# Antibody Fv edits against a DUF192 domain-containing protein

A tryptophan in a surface loop is the landmark of this site on a DUF192 domain-containing protein from Hyphomicrobiales. Both chains of the starting antibody Fv meet it, amid a mix of hydrophobic, polar and charged target residues. All structures here are predictions, and each edit's effect on binding is computed from the modelled interface, not measured.

Target sequence: MIETVSGEARRFAMEYAITVGEREQGLMGRKLLGPDEGMIFDFGATQSAVMWMKNTILSLDMLFVNEKGEVVGVAERTQPYSEDIIPSPGPVRYVIEINGGRAQALGITPGSRVVQGLRPPS

Starting Fv: VH: EVQLQQSGAELVKPGASVKLSCTASGFEFEFVSMHWVKQRPEQGLEWIGRIIVGIGDTKYDPKFQGKATITADTSSNSAYLQLSSLTSEDTAVYYCSRIPKYVPLDYWGQGTLVTVSA VL: DIQMTQSPSSLSASLGGKVTITCKASQDLYRLLAWYQHKPGKGPRLLIHYTSTLRPGIPSRFSGSGSGRDYSFSISNLEPEDIATYYCLQYASGHTFGGGTKLEIK

Modelled complex:
Amino acid sequence: MIETVSGEARRFAMEYAITVGEREQGLMGRKLLGPDEGMIFDFGATQSAVMWMKNTILSLDMLFVNEKGEVVGVAERTQPYSEDIIPSPGPVRYVIEINGGRAQALGITPGSRVVQGLRPPS
Amino acid sequence: EVQLQQSGAELVKPGASVKLSCTASGFEFEFVSMHWVKQRPEQGLEWIGRIIVGIGDTKYDPKFQGKATITADTSSNSAYLQLSSLTSEDTAVYYCSRIPKYVPLDYWGQGTLVTVSA
Amino acid sequence: DIQMTQSPSSLSASLGGKVTITCKASQDLYRLLAWYQHKPGKGPRLLIHYTSTLRPGIPSRFSGSGSGRDYSFSISNLEPEDIATYYCLQYASGHTFGGGTKLEIK
Repeated sequence: MIETVSGEARRFAMEYAITVGEREQGLMGRKLLGPDEGMIFDFGATQSAVMWMKNTILSLDMLFVNEKGEVVGVAERTQPYSEDIIPSPGPVRYVIEINGGRAQALGITPGSRVVQGLRPPS
Repeated sequence: EVQLQQSGAELVKPGASVKLSCTASGFEFEFVSMHWVKQRPEQGLEWIGRIIVGIGDTKYDPKFQGKATITADTSSNSAYLQLSSLTSEDTAVYYCSRIPKYVPLDYWGQGTLVTVSA
Repeated sequence: DIQMTQSPSSLSASLGGKVTITCKASQDLYRLLAWYQHKPGKGPRLLIHYTSTLRPGIPSRFSGSGSGRDYSFSISNLEPEDIATYYCLQYASGHTFGGGTKLEIK
């Protein structure tokens, strides 16, 4: 669950990419992603992250999230199939990918916080 | 199991063209880009270009623009490299490889030797 | 275009020893640097990607490190099967191989 800077709660059903293999797969080849679905990449530690849209059919919004769960950057409406790198705006631990345009539609901006769900349920 | 099977060795004359094939199995061919790499005798590896299979988009290293043409056929799970106006400079082993997303050139074909000889 | 300088061009080392190979890029790679092993008659084998991530099945005696423009690759406890030519690959912008390093065991 993500809380906007205005206090609005936004809920998503998330897949988790935690292992090296899961992160390497990402949303490659995915043709459908529901408006309230997404993927959380957990790099295991704070680091500079680099994302891209290679072989990715959907347009995505990418939320760069630090260890404390704060959104520190948003890359909106990334170009499907683009091979350009998308570096994080500094060290982060998580990247959240959702449908392109959903961040703007839901008011998710830098300063928003992931208040629940950064880790899969135990 | 991921496999990339390349066509057999070619002996061709200068000025001719040749078309090499690379047949994929063990993965969803439409979800990767297919890449071609050249190695001249006693020399290093050179990236030629790639095709994004799902949309047919191609890119080439400037050295190979006009020399190489990369295509793909999803019905046969095959990528192709056509080399035109062959010269002795084109004598090399040619490899195909794939990039799924975050792992570069993770599986390679066995290579195809092209010999350009008068 | 990103230029890659790989050093040295050849190495000779003893069994059980350690070697280090370097690649320097003309610009920041954001750690998007891979290492390949190439033996005659076979296609190259991916050993390491993203600077330091070992491929499944690759022995831990292979390692990589670096950031920015400067990257290193090491093999410890050298074995006869490590005789090969090794290449770095940058994949931050297009794809560029280093010039290669031929490793011999004396």

Heavy and light chain residues carry the prefixes H: and L:, while target residues have none. Numbering is sequential along each chain and follows no antibody scheme.

At the start, H:Lys101, H:Tyr102, L:Leu32 and L:Tyr91 gather around that tryptophan, Trp52. CDR-H3 also reaches Glu24, Met28 and Asn55, while CDR-H2 faces Tyr81 and Glu83. Each candidate is made from the best design so far and compared with it.

## H:Gly54Arg/L:Ala92Arg

Two small residues become arginine: H:Gly54 in CDR-H2, which grazes Tyr81, and L:Ala92 in CDR-L3, which grazes Ile85. Predicted affinity rises, and both edits are carried forward.

H:Arg54 lies against Ile57, despite the nearby positive charge of Lys31, and L:Arg92 rests on Ile85. H:Lys59 also gains a salt bridge to Glu83. The long side chains probably cover hydrophobic surface that was out of reach, though their contributions cannot be separated.

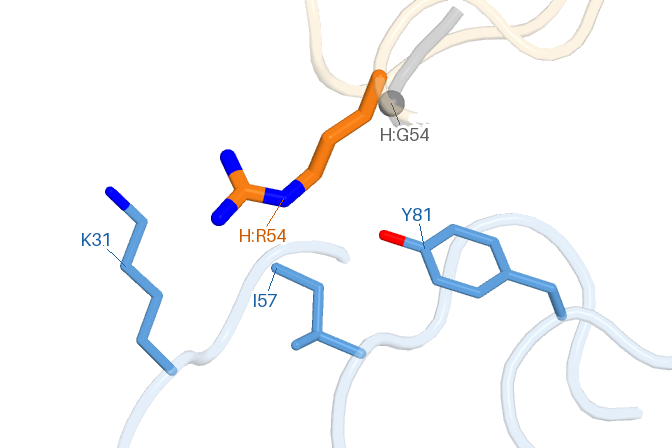
H:Gly54Arg, with the old residue in gray, the new side chain in orange and the target's Lys31, Ile57 and Tyr81 in blue. Each close-up shows one of several predicted models, with close polar atoms joined by dashes; the discussion ignores those that don't recur across predictions.

## H:Ser33Arg/H:Ile55Thr/H:Pro100Val/L:Tyr91Gly

H:Ser33 brushes Asn55, H:Ile55 leans on Tyr81, and L:Tyr91 flanks Trp52. H:Pro100 contacts Met28 and makes a backbone hydrogen bond to Asn55. With all four replaced, predicted affinity falls sharply, and the candidate is dropped.

No reliable binding arrangement emerges, so there are no new contacts to interpret. Crowding by the arginine or loss of the ring beside Trp52 could be responsible, but neither is tested alone.

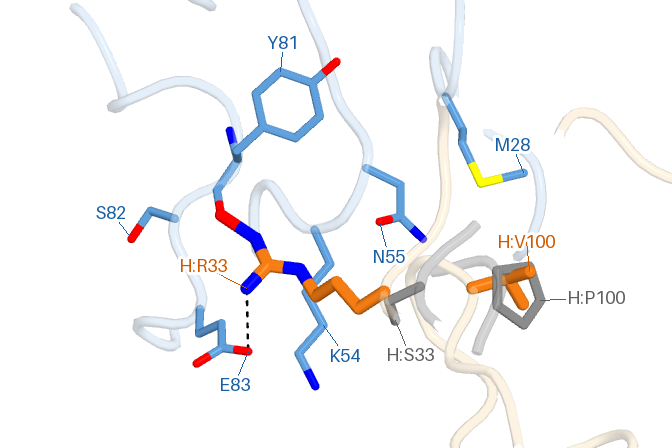
H:Ser33Arg/H:Pro100Val, shown with Met28, Lys54, Asn55, Tyr81 and Glu83.

## H:Pro100Met

Methionine replaces the CDR-H3 proline that sits against Met28 and bonds through its backbone to Asn55. The edit raises predicted affinity and is kept.

H:Met100 has the same partners, so the contacts do not explain the gain. A flexible hydrophobic side chain may simply fit Met28 more closely.

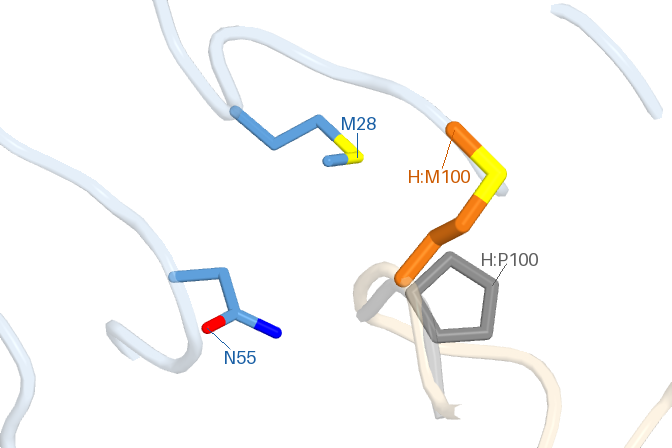
H:Pro100Met beside Met28 and Asn55.

## H:Ile52Phe/H:Arg54Lys

In CDR-H2, H:Ile52 touches Tyr81, and H:Arg54 lies on Ile57 near Lys31. Predicted affinity falls with this pair, so neither edit stays.

H:Phe52 reaches Asn55 and Glu83 as well as Tyr81, and H:Lys54 keeps the arginine's neighbors. Elsewhere, L:Tyr50 gains a hydrogen bond to the Ser48 backbone, but H:Lys101 loses its packing against Lys54 and L:Tyr30 against Val50. The larger ring may nudge the Fv out of its seat.

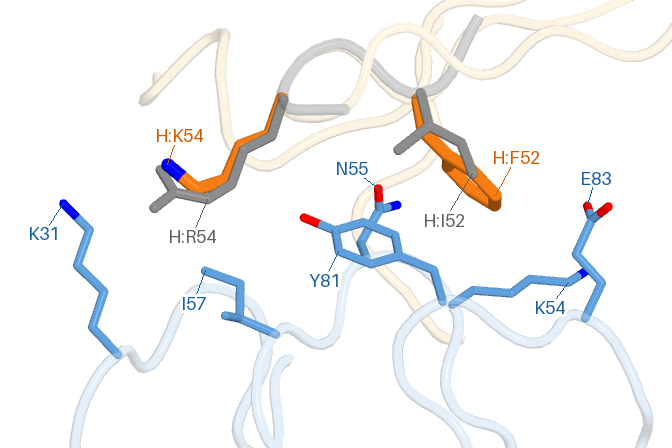
H:Ile52Phe/H:Arg54Lys among Lys31, Asn55, Ile57, Tyr81 and Glu83.

## H:Lys101Asn

H:Lys101 in CDR-H3 runs along Met28, Trp52 and Lys54, with a hydrogen bond to Thr56 and another from its backbone to Trp52. Asparagine brings a steep fall in predicted affinity, and lysine is retained.

H:Asn101 holds no lasting contact with the target, and the Fv docks differently. This spot appears to need a long aliphatic stem ending in an amine, which a short, neutral amide cannot supply.

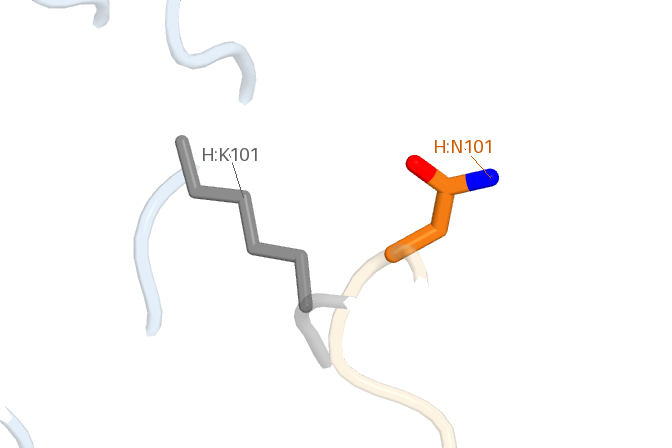
H:Lys101Asn, with the old binder laid onto the new pose and no target residue near enough to draw.

## L:Tyr50His

In the best design so far, L:Tyr50 of CDR-L2 only skims Ser48 and Val50. Histidine leaves predicted affinity about level and is not adopted.

The smaller ring has no persistent partner, suggesting that the tyrosine's glancing contacts add little.

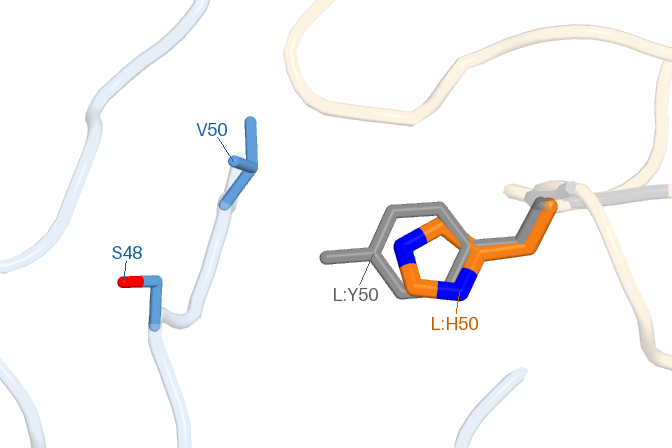
L:Tyr50His, shown with Ser48 and Val50.

## H:Ile99Glu

H:Ile99 in CDR-H3 engages the target only through a backbone hydrogen bond to Asn55. With glutamate here, predicted affinity rises, and the candidate becomes the best design so far.

H:Glu99 preserves that bond, packs against Lys54 and forms a salt bridge with it. The likely gain is that a previously unengaged position now offers the target's lysine an opposite charge.

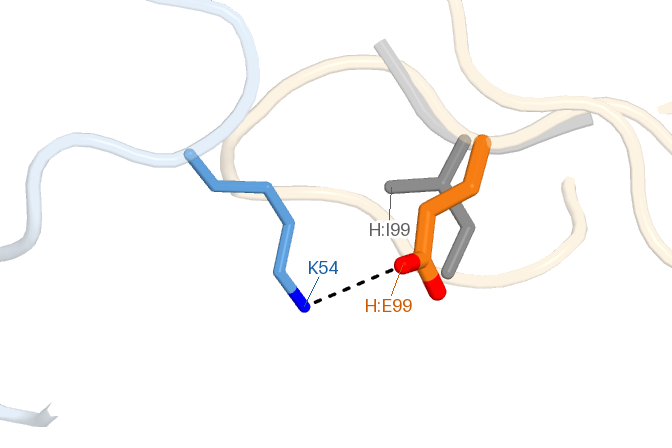
H:Ile99Glu next to the target's Lys54.

## H:Ile55Thr

H:Ile55 in CDR-H2 rests against Tyr81. Predicted affinity hardly moves on changing it to threonine, so isoleucine stays.

H:Thr55 still meets the ring. A smaller, more polar branched residue seems sufficient, which makes this edit an unlikely sole cause of the earlier four-edit loss.

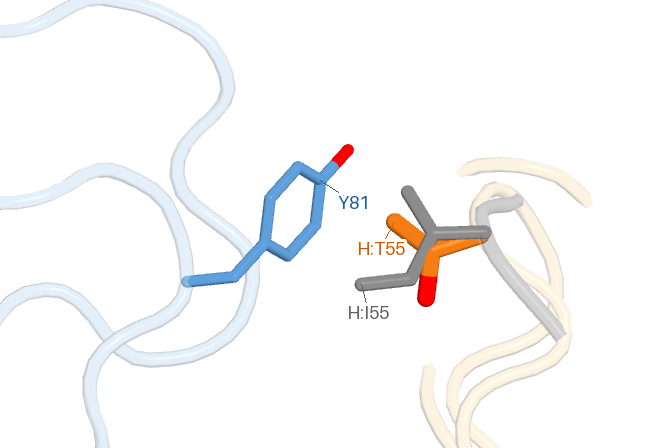
H:Ile55Thr beside Tyr81.

## H:Phe31Ser/H:Val32Asn/H:Lys101Leu/L:Arg92Val

In CDR-H1, H:Phe31 covers Gly29, Lys31 and Ile57, and H:Val32 just reaches Asn55. H:Lys101 engages Met28, Trp52, Lys54 and Thr56, while L:Arg92 lies on Ile85. Predicted affinity falls a long way, and all four edits are discarded.

H:Leu101 keeps Met28, Lys54 and the backbone bond to Trp52, but loses the Trp52 packing and the Thr56 hydrogen bond. The other new residues make only faint contact. H:Glu99 no longer packs against Lys54, nor L:Tyr30 against Val50 and Pro87, although L:Tyr50 gains a bond to the Ser48 backbone. Thinner packing across the site probably explains the loss, which cannot be assigned to one edit.

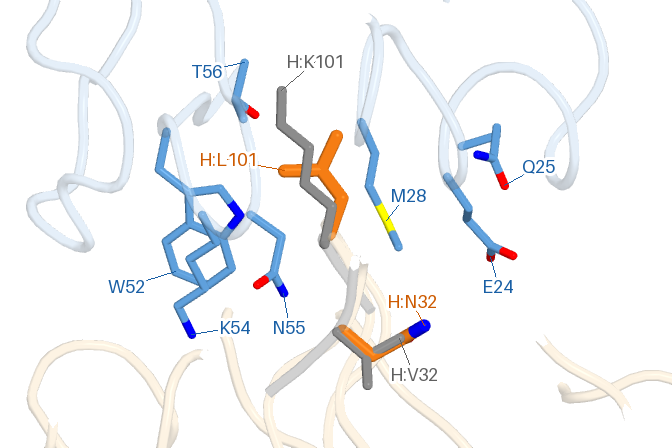
H:Val32Asn/H:Lys101Leu, shown with Met28, Trp52, Lys54, Asn55 and Thr56.

## L:Tyr91Asp

Aspartate takes the place of a CDR-L3 tyrosine that presses against Trp52. Predicted affinity is essentially unchanged, and the tyrosine remains.

L:Asp91 only grazes Trp52 and Lys54. Meanwhile, H:Ser33 gains a hydrogen bond to Asn55, and H:Glu99 comes near the similarly charged Glu83. Either this ring matters little or the new bond offsets its removal.

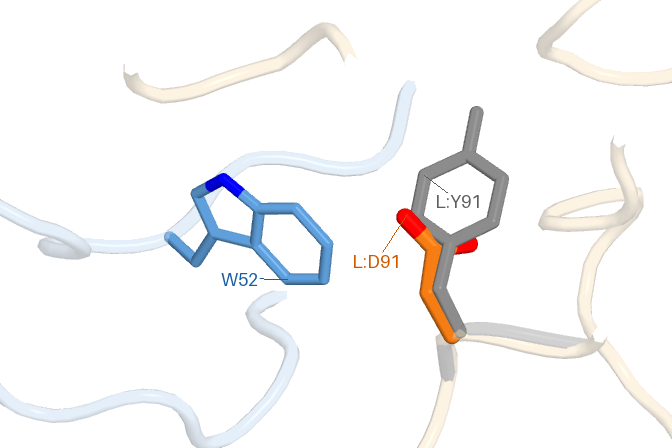
L:Tyr91Asp next to Trp52.

## H:Val32Ile/H:Met100Pro/L:His49Arg/L:His95Phe

H:Val32 and L:His95 lightly touch Asn55 and Lys54, respectively. H:Met100 contacts Met28 and bonds to Asn55, while the framework residue L:His49 hydrogen-bonds to Glu24. Together the edits raise predicted affinity, and all four go forward.

L:Arg49 now forms a salt bridge with Glu24, while the other three positions keep their contacts. H:Ser33 gains a hydrogen bond to Asn55, and H:Glu99 approaches Glu83. The charge pair at Glu24 is a plausible contributor, but it is not isolated. Nor does this show that proline beats methionine, which did better as a single edit.

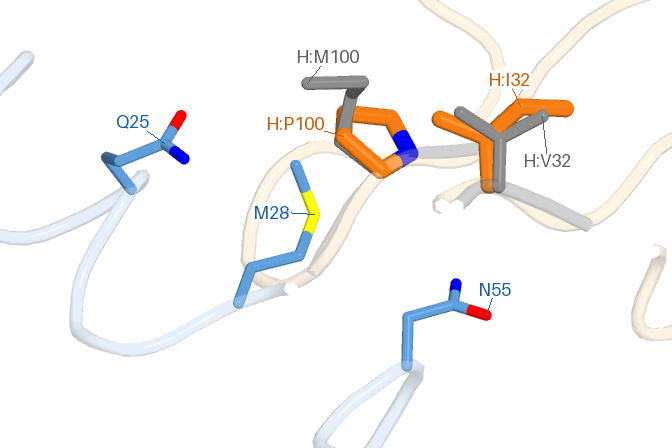
H:Val32Ile/H:Met100Pro, shown with Gln25, Met28 and Asn55.

## H:Ile32Gln/H:Ser33Asn/H:Arg54Tyr/L:Arg92Ile

H:Ile32 brushes Asn55, and H:Ser33 hydrogen-bonds to it. H:Arg54 lies on Ile57 near Lys31, and L:Arg92 on Ile85. The result is a fall in predicted affinity, and the candidate is set aside.

H:Asn33 bonds to both Asn55 and Glu83, and H:Tyr54 covers Ile57 and Tyr81 without placing a charge by Lys31. H:Gln32 stays peripheral and H:Tyr54's gain has no counterpart on the light chain, where L:Ile92 keeps Ile85 but L:Tyr30 loses Pro87. These mostly favorable-looking contacts do not readily explain the decline.

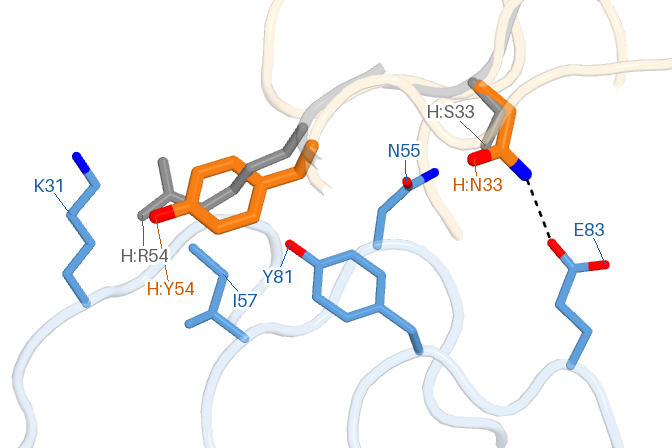
H:Ser33Asn/H:Arg54Tyr among Lys31, Asn55, Ile57, Tyr81 and Glu83.

## H:Pro100Arg

The restored H:Pro100 sits against Met28, its backbone bonded to Asn55. Arginine lowers predicted affinity, so proline stays.

H:Arg100 keeps Met28 and adds a hydrogen bond to Gln25, but the backbone bonds to Asn55 disappear from both this position and H:Glu99. The new polar contact seems poor compensation for loosening the loop's backbone from the target.

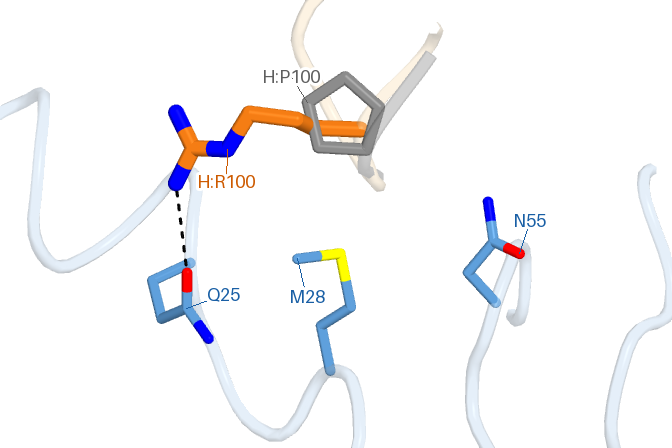
H:Pro100Arg with Gln25, Met28 and Asn55.

## H:Arg50Ala/L:Tyr50Ala

H:Arg50 in CDR-H2 forms a salt bridge with Glu83, whereas L:Tyr50 merely skims Ser48 and Val50. When both are cut back to alanine, predicted affinity falls, and the edits are dropped.

Neither alanine maintains contact with the target. The missing salt bridge is the likelier cause, since histidine at L:50 also gave up contact at no evident cost, but this pair cannot settle it.

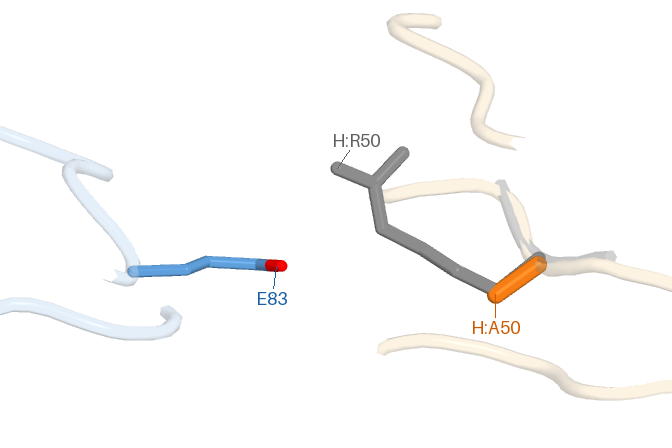
H:Arg50Ala, shown with Glu83.

## H:Arg54Leu/H:Tyr102Gln

H:Arg54 contacts Ile57 close to Lys31. H:Tyr102 in CDR-H3 nestles against Glu24, Met51 and Trp52 and hydrogen-bonds to the Trp52 backbone. Predicted affinity falls heavily, and both existing residues are retained.

The Fv cannot be placed on the target with confidence. Losing the tyrosine, which combines a broad ring with a hydrogen bond, is the stronger suspect, although the leucine may contribute.

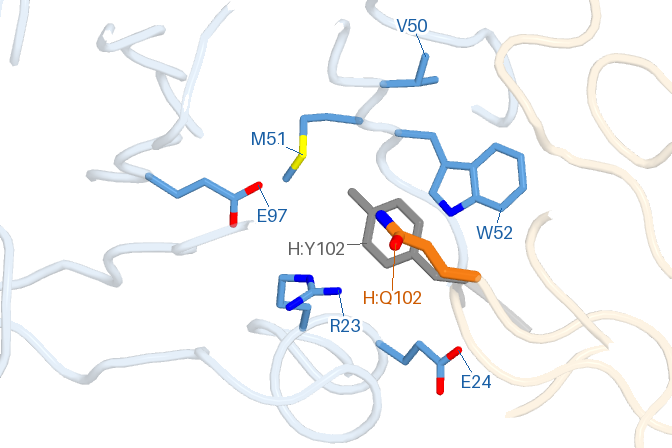
H:Tyr102Gln, shown with Arg23, Glu24, Val50, Met51, Trp52 and Glu97.

## H:Arg50Lys

Lysine replaces the arginine paired with Glu83. Predicted affinity holds roughly steady, and the edit is not taken up.

H:Lys50 preserves the salt bridge, though it sits near the target's positive Lys54. Charge appears to matter more here than the shape of the group carrying it.

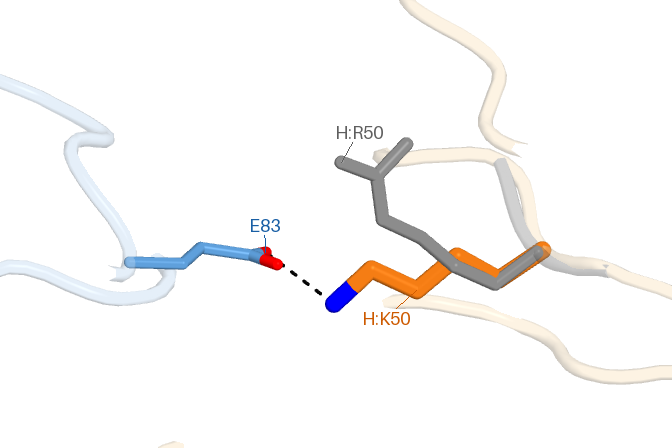
H:Arg50Lys next to Glu83.

## H:Ile55Met

The branched H:Ile55, lying against Tyr81, becomes a flexible methionine. There is little difference in predicted affinity, and isoleucine is kept.

H:Met55 meets Tyr81 just as isoleucine and threonine do, suggesting that this contact tolerates varied shapes.

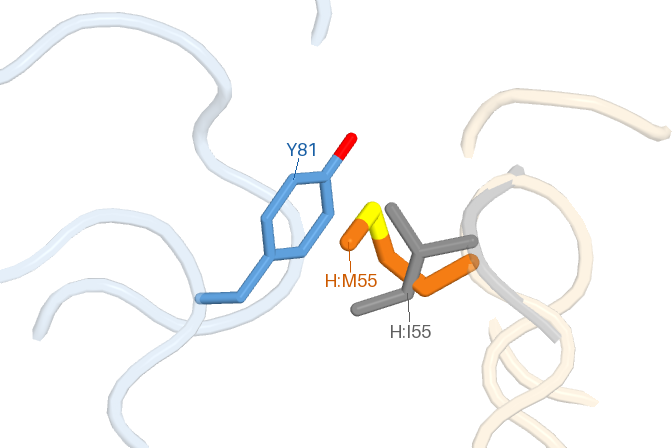
H:Ile55Met beside Tyr81.

## The resulting design

The overall best carries H:Val32Ile/H:Gly54Arg/H:Ile99Glu/L:His49Arg/L:Ala92Arg/L:His95Phe, with H:100 back at its original proline. Its predicted affinity is far above that of the starting Fv, and its interface is modelled with confidence.

Final Fv: VH: EVQLQQSGAELVKPGASVKLSCTASGFEFEFISMHWVKQRPEQGLEWIGRIIVRIGDTKYDPKFQGKATITADTSSNSAYLQLSSLTSEDTAVYYCSREPKYVPLDYWGQGTLVTVSA VL: DIQMTQSPSSLSASLGGKVTITCKASQDLYRLLAWYQHKPGKGPRLLIRYTSTLRPGIPSRFSGSGSGRDYSFSISNLEPEDIATYYCLQYRSGFTFGGGTKLEIK

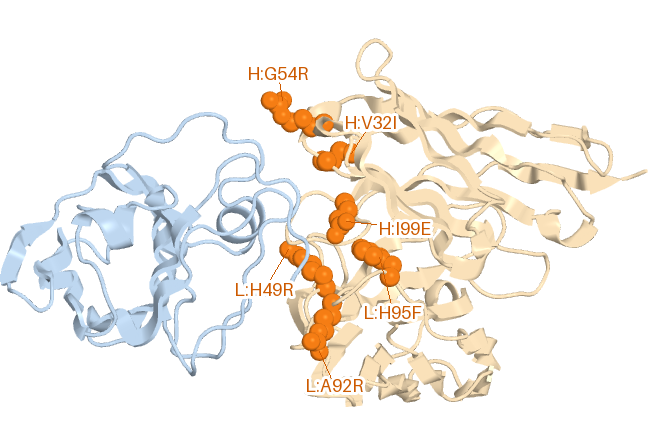
The whole final complex, with the target in pale blue, the binder in pale orange and side chains that differ from the start as orange spheres.

## What this target wants from a binder

The predictions favor a CDR-H3 fitted against Met28 and the loop from Trp52 to Thr56. Lysine at H:101 has the clearest support, supplying both long-chain packing and a hydrogen bond. Tyrosine at H:102 also looks central, though it is only changed alongside another edit. H:100 suits proline or methionine, which both touch Met28 and preserve the backbone bonds to Asn55.

Around this core, the models favor complementary charges: glutamate at H:99 for Lys54, arginine or lysine at H:50 for Glu83, and probably arginine at L:49 for Glu24. Arginines at H:54 and L:92, reaching Ile57 and Ile85, are favored as a pair. H:Phe31 and L:Tyr30 provide aromatic cover at the edges, while H:55, L:50 and L:91 tolerate the single substitutions tried.

The predictions argue against shortening H:Lys101, removing the H:Tyr102 ring, placing arginine at H:100 or stripping the positive charge from H:50. Added contacts are no guarantee of higher predicted affinity, particularly when existing packing or backbone hydrogen bonds are lost along the way.